# Nanobody edits against a bacterial DUF2190 family protein

A tryptophan stands out at this site on a bacterial DUF2190 family protein, a large ring among mostly small or polar residues on strands and loops. The binder is a 119-residue nanobody. All structures and outcomes here come from computer modelling, and none has been tested at the bench.

Target sequence: MKSFVQHGDTLTVVAPTAVGSGEGVLVGSIFGVAVTAAAGGANVPIKTTGVFNLAKTGSQEWNAGDLVYWDNANKRCTTVATGNALIGVAVAPVPDGAGDTIGRVRLNGAFGFPVAA

Starting nanobody: EVQLLESGGGLVQPGGSLRLSCAASGRTDGIYIMAWFRQAPGKERELVSEIDHRGGTNYADSVKGRFTISRDNSKNTLYLQMNSLKPEDTAVYYCNALILRDLNFYSYWGQGTLVTVSS

Predicted structure:
């Protein structure tokens, strides 16, 4: 099929800022997890599907199945929708402690869906 | 592994100042966020301030304008300058590092340093 280019579970994007390997990256409505580190302005491959441990805001309980949003200002996940972009779902619970700052997210494999402030 | 060692706590009068330090050692590549937390007797641990790997900072509302977080990357040391201290700032202060390594996140804690604000 001549219209097929590649599987869409990994895309190459221009890094909007310097990013580390394993960091969430939002470019417009495209969200993924950087496979390698990249300087701002450089190309970086990002995984748009899969299950990842991502940085999470503290003091926020997660339950499995909760919708997860990307807070691009603070570069971490939250269950607060307003002003953030929907990126997937929590696959495991996380307690509500201030230091519970890692969560496991299954990416929706679609686009980051912005929620107006 | 990463080891965090806090210092600079002590007894101070209201209105006084202290500067906390947290020295990070071991495998310190991949620091994503460093943070100060505190826990007062009978209360849950709370975030005081944080600084990310790009230098962005956040502060709890209760400390804004009085506390300043900073980091010396050459020494892998986190600082918290605490001014205009109040009795409600009395707590054990903990250093935390969120490390991004090998496509995964890891969280490390120091043992804490006690800050007591009383007349």
């Amino acid at each position: 099929m001549k219209s097929f280019v590649q599987h869409g579970d990994t895309l190459t994007v221009v890094a909007p800022t310097a990013v580390g390997s394993g960091e969430g990256v939002l470019v417009g409505s495209i969200f993924g997890v950087a496979v390698t580190a990249a300087a701002g302005g450089a190309n970086v491959p990002i995984k748009t599907t899969g299950v990842f441990n991502l940085a999470k805001t503290g003091s926020q309980e997660w339950n499995a199945g909760d919708l997860v949003y990307w807070d691009n200002a603070n570069k971490r996940c939250t269950t607060v929708a307003t002003g953030n972009a929907l990126i997937g779902v929590a696959v495991a619970p996380v307690p509500d402690g201030a230091g519970d700052t890692i969560g496991r997210v299954r990416l929706n494999g679609a686009f980051g869906f912005p929620v107006a402030a | 592994e990463v080891q965090l060692l806090e210092s600079g706590g002590g007894l101070v009068q209201p209105g006084g100042s202290l500067r906390l330090s947290c020295a990070a050692s071991g495998r310190t590549d991949g620091i994503y966020i460093m943070a100060w937390f505190r826990q007062a007797p009978g209360k849950e641990r709370e975030l005081v301030s944080e600084i990310d790997h790009r230098g962005g900072t956040n502060y709890a509302d209760s400390v804004k304008g009085r506390f300043t977080i900073s980091r010396d990357n050459s020494k892998n040391t986190l600082y918290l300058q605490m001014n205009s201290l109040k009795p409600e700032d009395t707590a054990v202060y903990y250093c935390n590092a969120l490390i991004l390594r090998d496509l995964n996140f890891y969280s490390y804690w120091g043992q804490g340093t006690l800050v007591t604000v009383s007349s």

Numbering runs sequentially along each chain rather than following an antibody scheme. That target tryptophan is Trp70. Each variant is built on the current lead and compared with it.

## 1. Tyrosine 32 to isoleucine

Changing tyrosine 32 to isoleucine in CDR1 makes the design rank far worse. The tyrosine rests against the target's Glu23 and Ala55 and hydrogen bonds to the backbone of its Lys75, whereas the variant has no reliable placement. Isoleucine is shorter and has no hydroxyl, so it probably cannot do both jobs.

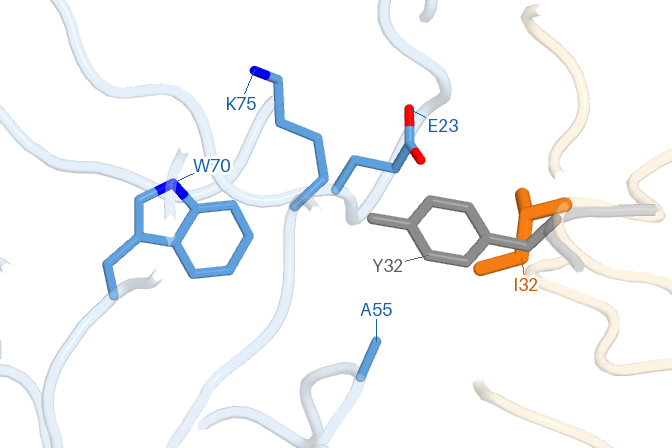
Tyrosine 32 to isoleucine near target Glu23, Ala55, Trp70 and Lys75, with the old side chain gray, the new one orange and target residues blue. These views use one predicted model apiece and draw its polar contacts as dashes; only those that persist from model to model count as bonds in the text.

## 2. Arginine 54 to glutamine

With arginine 54 to glutamine in CDR2, the nanobody is predicted to bind more tightly. The arginine lies against the target's Lys75, putting like charges together. Neutral glutamine instead hydrogen bonds to target Thr17 and the backbone of Ala18. Both the relieved repulsion and the new bonds may help. This variant becomes the current lead.

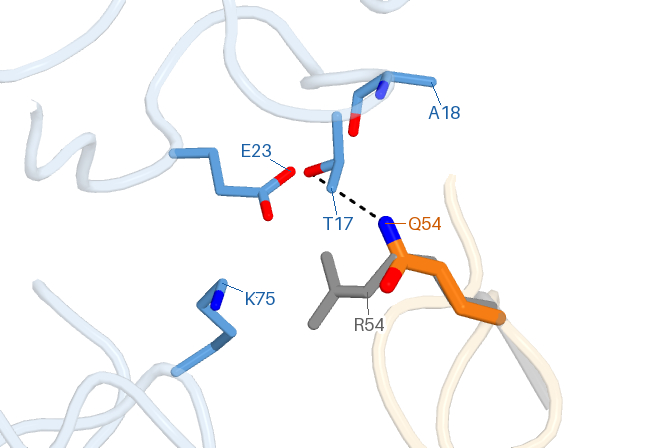
Arginine 54 to glutamine, with target Thr17, Ala18, Glu23 and Lys75.

## 3. Leucine 103 to arginine

Leucine 103 to arginine, in CDR3, gives what is expected to be a much weaker binder. The leucine covers target Ser21, Gly22 and Val35, and with arginine the complex cannot be modelled with confidence. That uncharged patch likely offers little to compensate a charged group for losing its water.

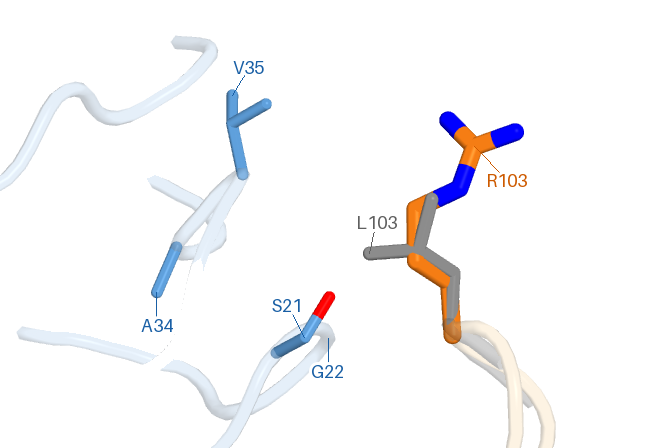
Leucine 103 to arginine, overlaid on the earlier pose beside target Ser21, Gly22, Ala34 and Val35.

## 4. Leucine 98 to tryptophan

The CDR3 edit leucine 98 to tryptophan ranks far worse. Leucine makes a hydrophobic contact with the target's Ile102, while the variant finds no convincing binding position. Tryptophan is also hydrophobic, so its bulk and shape are the likelier problem.

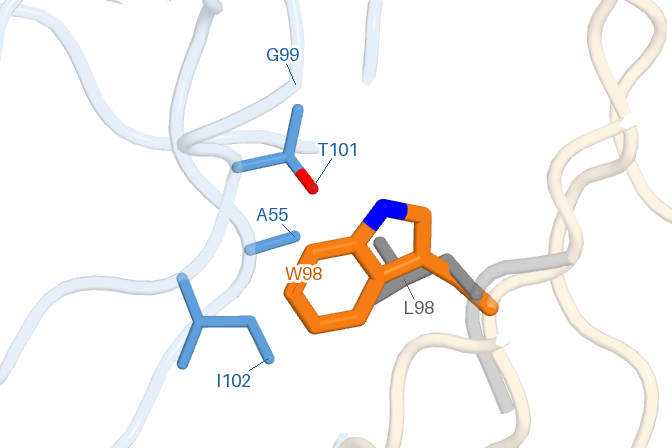
Leucine 98 to tryptophan, overlaid on the earlier pose beside target Ala55, Gly99, Thr101 and Ile102.

## 5. Glutamate 50 to serine and phenylalanine 105 to tryptophan

Together, glutamate 50 to serine in CDR2 and phenylalanine 105 to tryptophan in CDR3 are predicted to bind much more weakly. Serine gives up the salt bridge to target Arg76 and makes no lasting contact. Tryptophan keeps the phenylalanine's contacts with target Leu54, Ala55 and Ile102, and also meets Asn53, hydrogen bonding to its backbone.

Elsewhere, binder Gln54 settles against target Thr17, and binder Asn104 loses its hydrogen bond to target Asn53. The missing salt bridge is a plausible cause, but neither edit is tried alone.

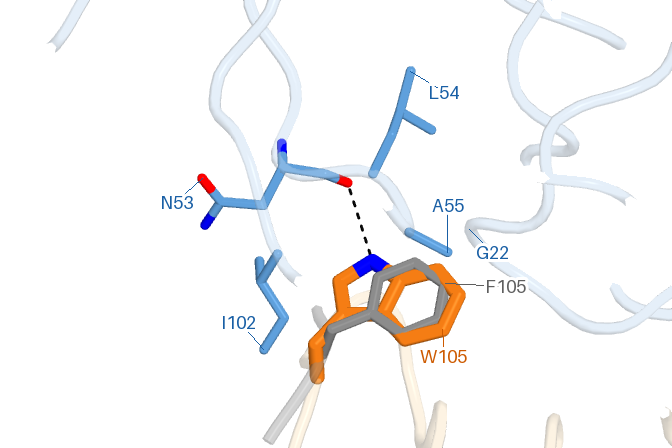
Phenylalanine 105 to tryptophan, with target Gly22, Asn53, Leu54, Ala55 and Ile102.

## 6. Tyrosine 32 to arginine and leucine 103 to lysine

Pairing tyrosine 32 to arginine with leucine 103 to lysine ranks far worse. The tyrosine's contacts with target Glu23, Ala55 and Lys75 and the leucine's with Ser21, Gly22 and Val35 give way to an uncertain complex. Arginine could repel Lys75, and lysine brings charge to an uncharged patch, so either might be responsible.

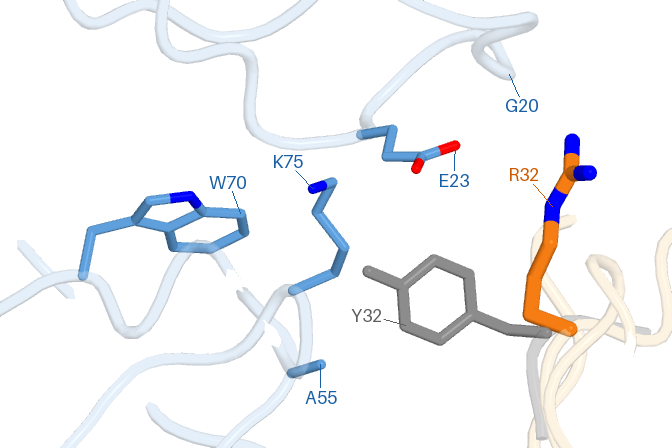
Tyrosine 32 to arginine, overlaid on the earlier pose beside target Gly20, Glu23, Ala55, Trp70 and Lys75.

## 7. Asparagine 104 to glutamate

Changing asparagine 104 to glutamate in CDR3 yields a design expected to be a weaker binder. Both side chains hydrogen bond to the target's Asn53, so the contacts do not explain the drop. The added charge or length may carry a cost.

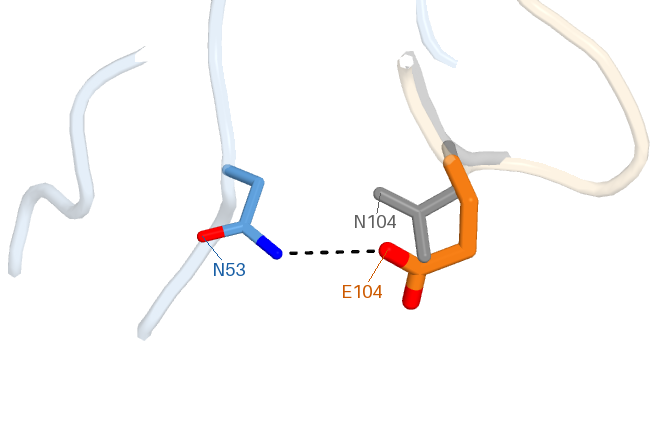
Asparagine 104 to glutamate, with target Asn53.

## 8. Asparagine 58 to histidine

Asparagine 58 to histidine, in CDR2, ranks worse. The asparagine hydrogen bonds to target Asn74, while histidine holds no consistent contact. Its ring can form hydrogen bonds too, but apparently not with the geometry needed here.

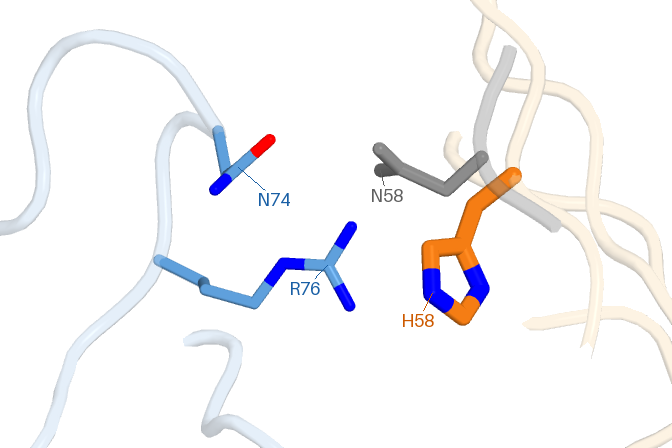
Asparagine 58 to histidine, with target Asn74 and Arg76.

## 9. Leucine 100 to histidine

After the CDR3 edit leucine 100 to histidine, the nanobody is predicted to bind far more weakly. Leucine lies along the target from Gly20 through Glu23, and the variant has no dependable docking position. Glycines leave the backbone exposed here, and a rigid ring may fit poorly against it.

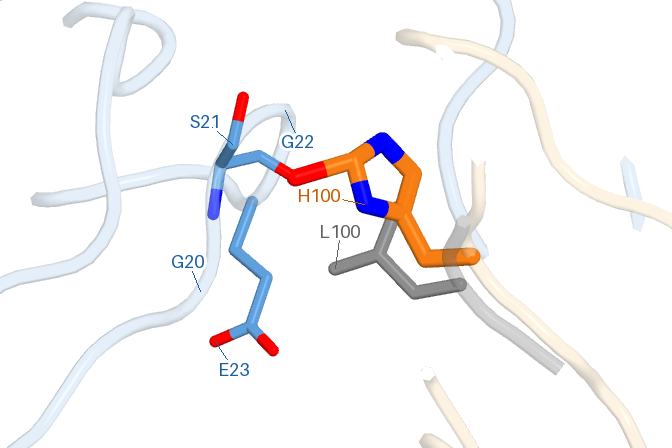
Leucine 100 to histidine, with target Gly20, Ser21, Gly22 and Glu23.

## 10. Tyrosine 32 to asparagine and leucine 103 to aspartate

The combination of tyrosine 32 to asparagine and leucine 103 to aspartate ranks far worse. It removes the ring that meets target Glu23, Ala55 and Lys75 along with the leucine over Ser21, Gly22 and Val35, and no trustworthy arrangement emerges. Asparagine may be too short, and aspartate may be unsuited to the uncharged patch, but their effects cannot be separated.

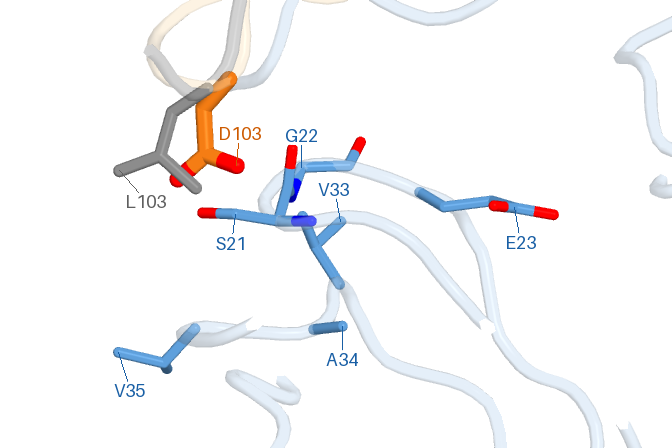
Leucine 103 to aspartate, overlaid on the earlier pose beside target Ser21, Gly22, Glu23, Val33, Ala34 and Val35.

## 11. Leucine 98 to isoleucine

Leucine 98 to isoleucine is expected to make a much weaker binder. The contact with target Ile102 disappears, and the new side chain only grazes Thr101. Isoleucine has the same size but branches closer to the backbone. Taken with the tryptophan result, this suggests that position 98 needs a particular shape as well as hydrophobicity.

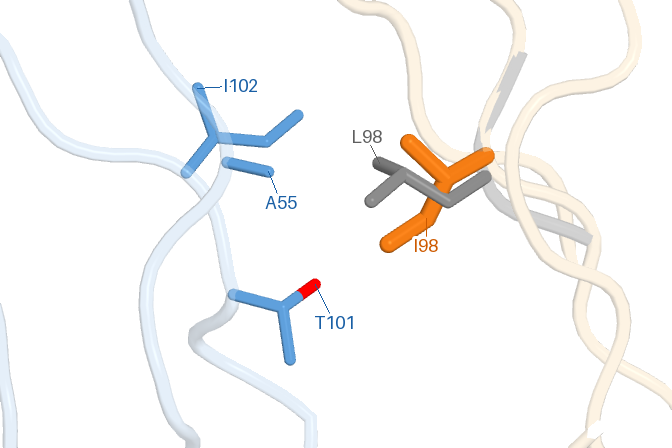
Leucine 98 to isoleucine, with target Ala55, Thr101 and Ile102.

## 12. Glutamate 50 to aspartate

The variant carrying glutamate 50 to aspartate ranks better. Both acids form a salt bridge with target Arg76, and binder Gln54 now also rests against target Thr17. The shorter side chain may hold the charge pair with less flexibility, though the contacts alone do not establish why it helps. This becomes the current lead, with Asp50 joining Gln54.

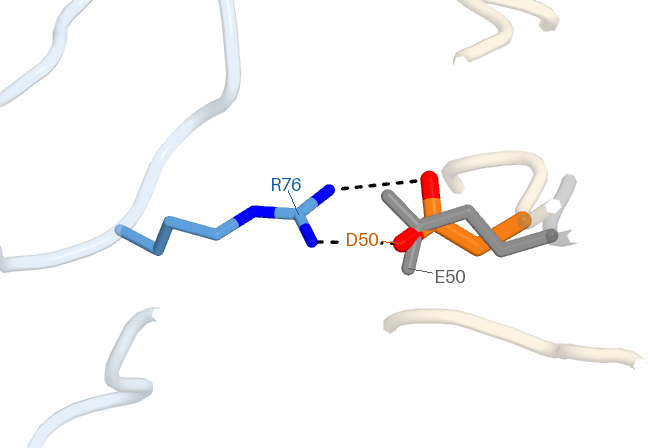
Glutamate 50 to aspartate, with target Arg76.

## 13. Leucine 100 to asparagine

Leucine 100 to asparagine leaves predicted binding about the same. Leucine's contacts with target Ser21, Gly22 and Glu23 are traded for a hydrogen bond to the Ser21 backbone. Binder Tyr32 gains contact with target Lys75, while binder Leu103 loses touch with target Gly22.

Asparagine is polar but shaped much like leucine, which suggests that histidine's difficulty lies in its ring rather than polarity alone. The current lead keeps Leu100.

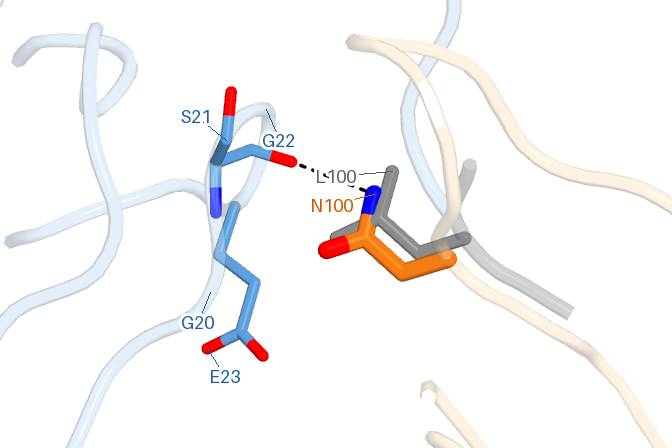
Leucine 100 to asparagine, with target Gly20, Ser21, Gly22 and Glu23.

## 14. Aspartate 50 to tyrosine

With aspartate 50 to tyrosine, the design ranks far worse. Tyrosine cannot replace the salt bridge to target Arg76, and the nanobody's placement becomes uncertain. Lost charge fits the serine variant too, although the ring's bulk could also contribute.

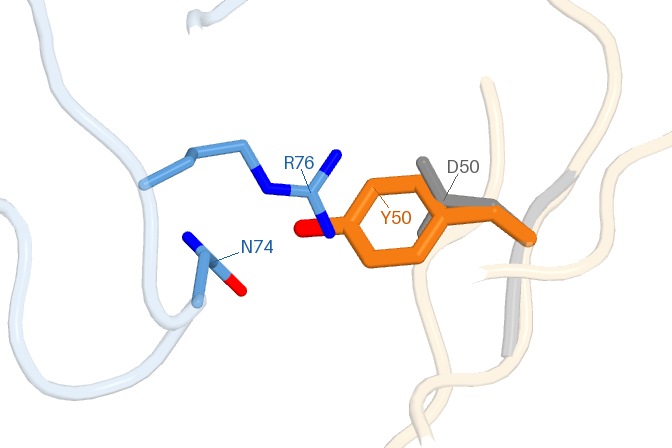
Aspartate 50 to tyrosine, overlaid on the earlier pose beside target Asn74 and Arg76.

## 15. Leucine 103 to phenylalanine

Leucine 103 to phenylalanine ranks about level with the current lead. Here leucine touches target Ser21 and Gly22, while the ring keeps Gly22 and extends to Val33, Val35 and Phe52. The patch seems to accept a larger hydrophobic group without rewarding it, so Leu103 stays.

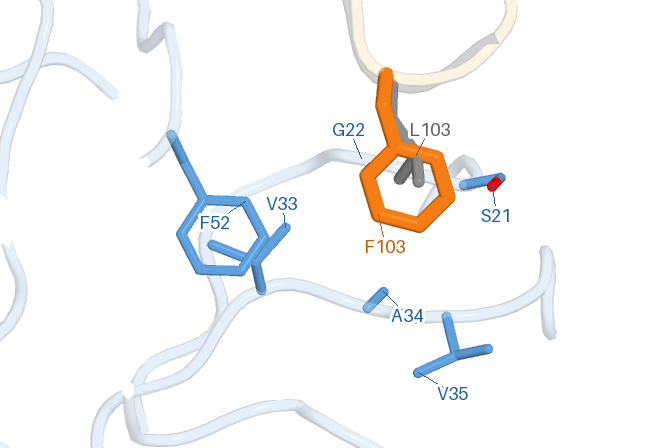
Leucine 103 to phenylalanine, with target Ser21, Gly22, Val33, Ala34, Val35 and Phe52.

## 16. Phenylalanine 105 to leucine and tyrosine 106 to phenylalanine

Making both phenylalanine 105 to leucine and tyrosine 106 to phenylalanine in CDR3 gives a design predicted to bind more tightly. Leu105 keeps the contacts with target Leu54, Ala55 and Ile102 but drops the one with Asn53. Binder residue 106 only brushes target Ile102, before and after.

Elsewhere, binder His53 closes against target Glu23, binder Leu100 reaches target Gly20, and binder Leu103 shifts from target Gly22 to Val35. A smaller residue at 105 may let the loops settle differently, but neither edit can be credited alone. Both are carried forward.

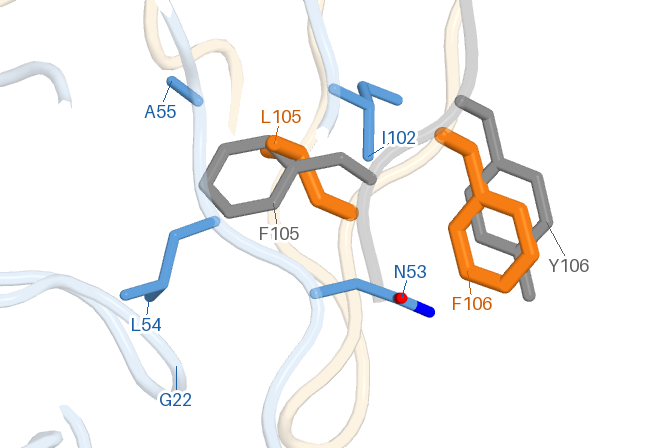
Phenylalanine 105 to leucine and tyrosine 106 to phenylalanine, with target Gly22, Asn53, Leu54, Ala55 and Ile102.

## What this target wants from a binder

The best design overall carries Asp50, Gln54, Leu105 and Phe106. It ranks far better than the starting nanobody, and its interface is modelled with confidence.

Final nanobody: EVQLLESGGGLVQPGGSLRLSCAASGRTDGIYIMAWFRQAPGKERELVSDIDHQGGTNYADSVKGRFTISRDNSKNTLYLQMNSLKPEDTAVYYCNALILRDLNLFSYWGQGTLVTVSS

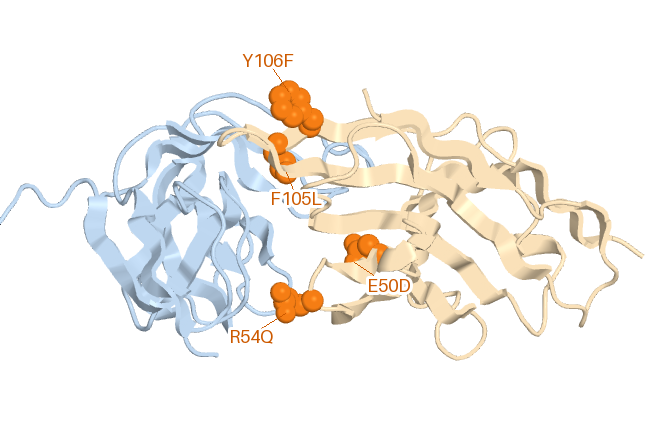
The final complex, with the target pale blue, the binder pale orange and side chains that differ from the start as orange spheres.

Around the target's Lys75 and Arg76, the predictions favor acidic or neutral partners. Binder Asp50 pairs with Arg76, the unedited Asp52 pairs with Lys75, and Gln54 is preferred to arginine. Binder Tyr32 supplies both packing and a backbone hydrogen bond, and every variant replacing it ranks far worse. Binder Asn58 and Asn104 suit target Asn74 and Asn53, respectively.

In CDR3, the predictions favor leucine at 98 against target Ile102, and leucine at 105, tried only alongside Phe106, against target Leu54, Ala55 and Ile102. Position 100 accepts leucine or asparagine, and 103 accepts leucine or phenylalanine. The binder's His53 meets target Glu23, and its framework residues Phe37 and Trp109 rest on the target loop at Gly99, though none of these is varied.

The modelled outcomes argue against losing the acid at binder position 50, adding charge at 103 or 104, placing histidine at 58 or 100, and swapping Leu98 for a bulkier or differently branched side chain.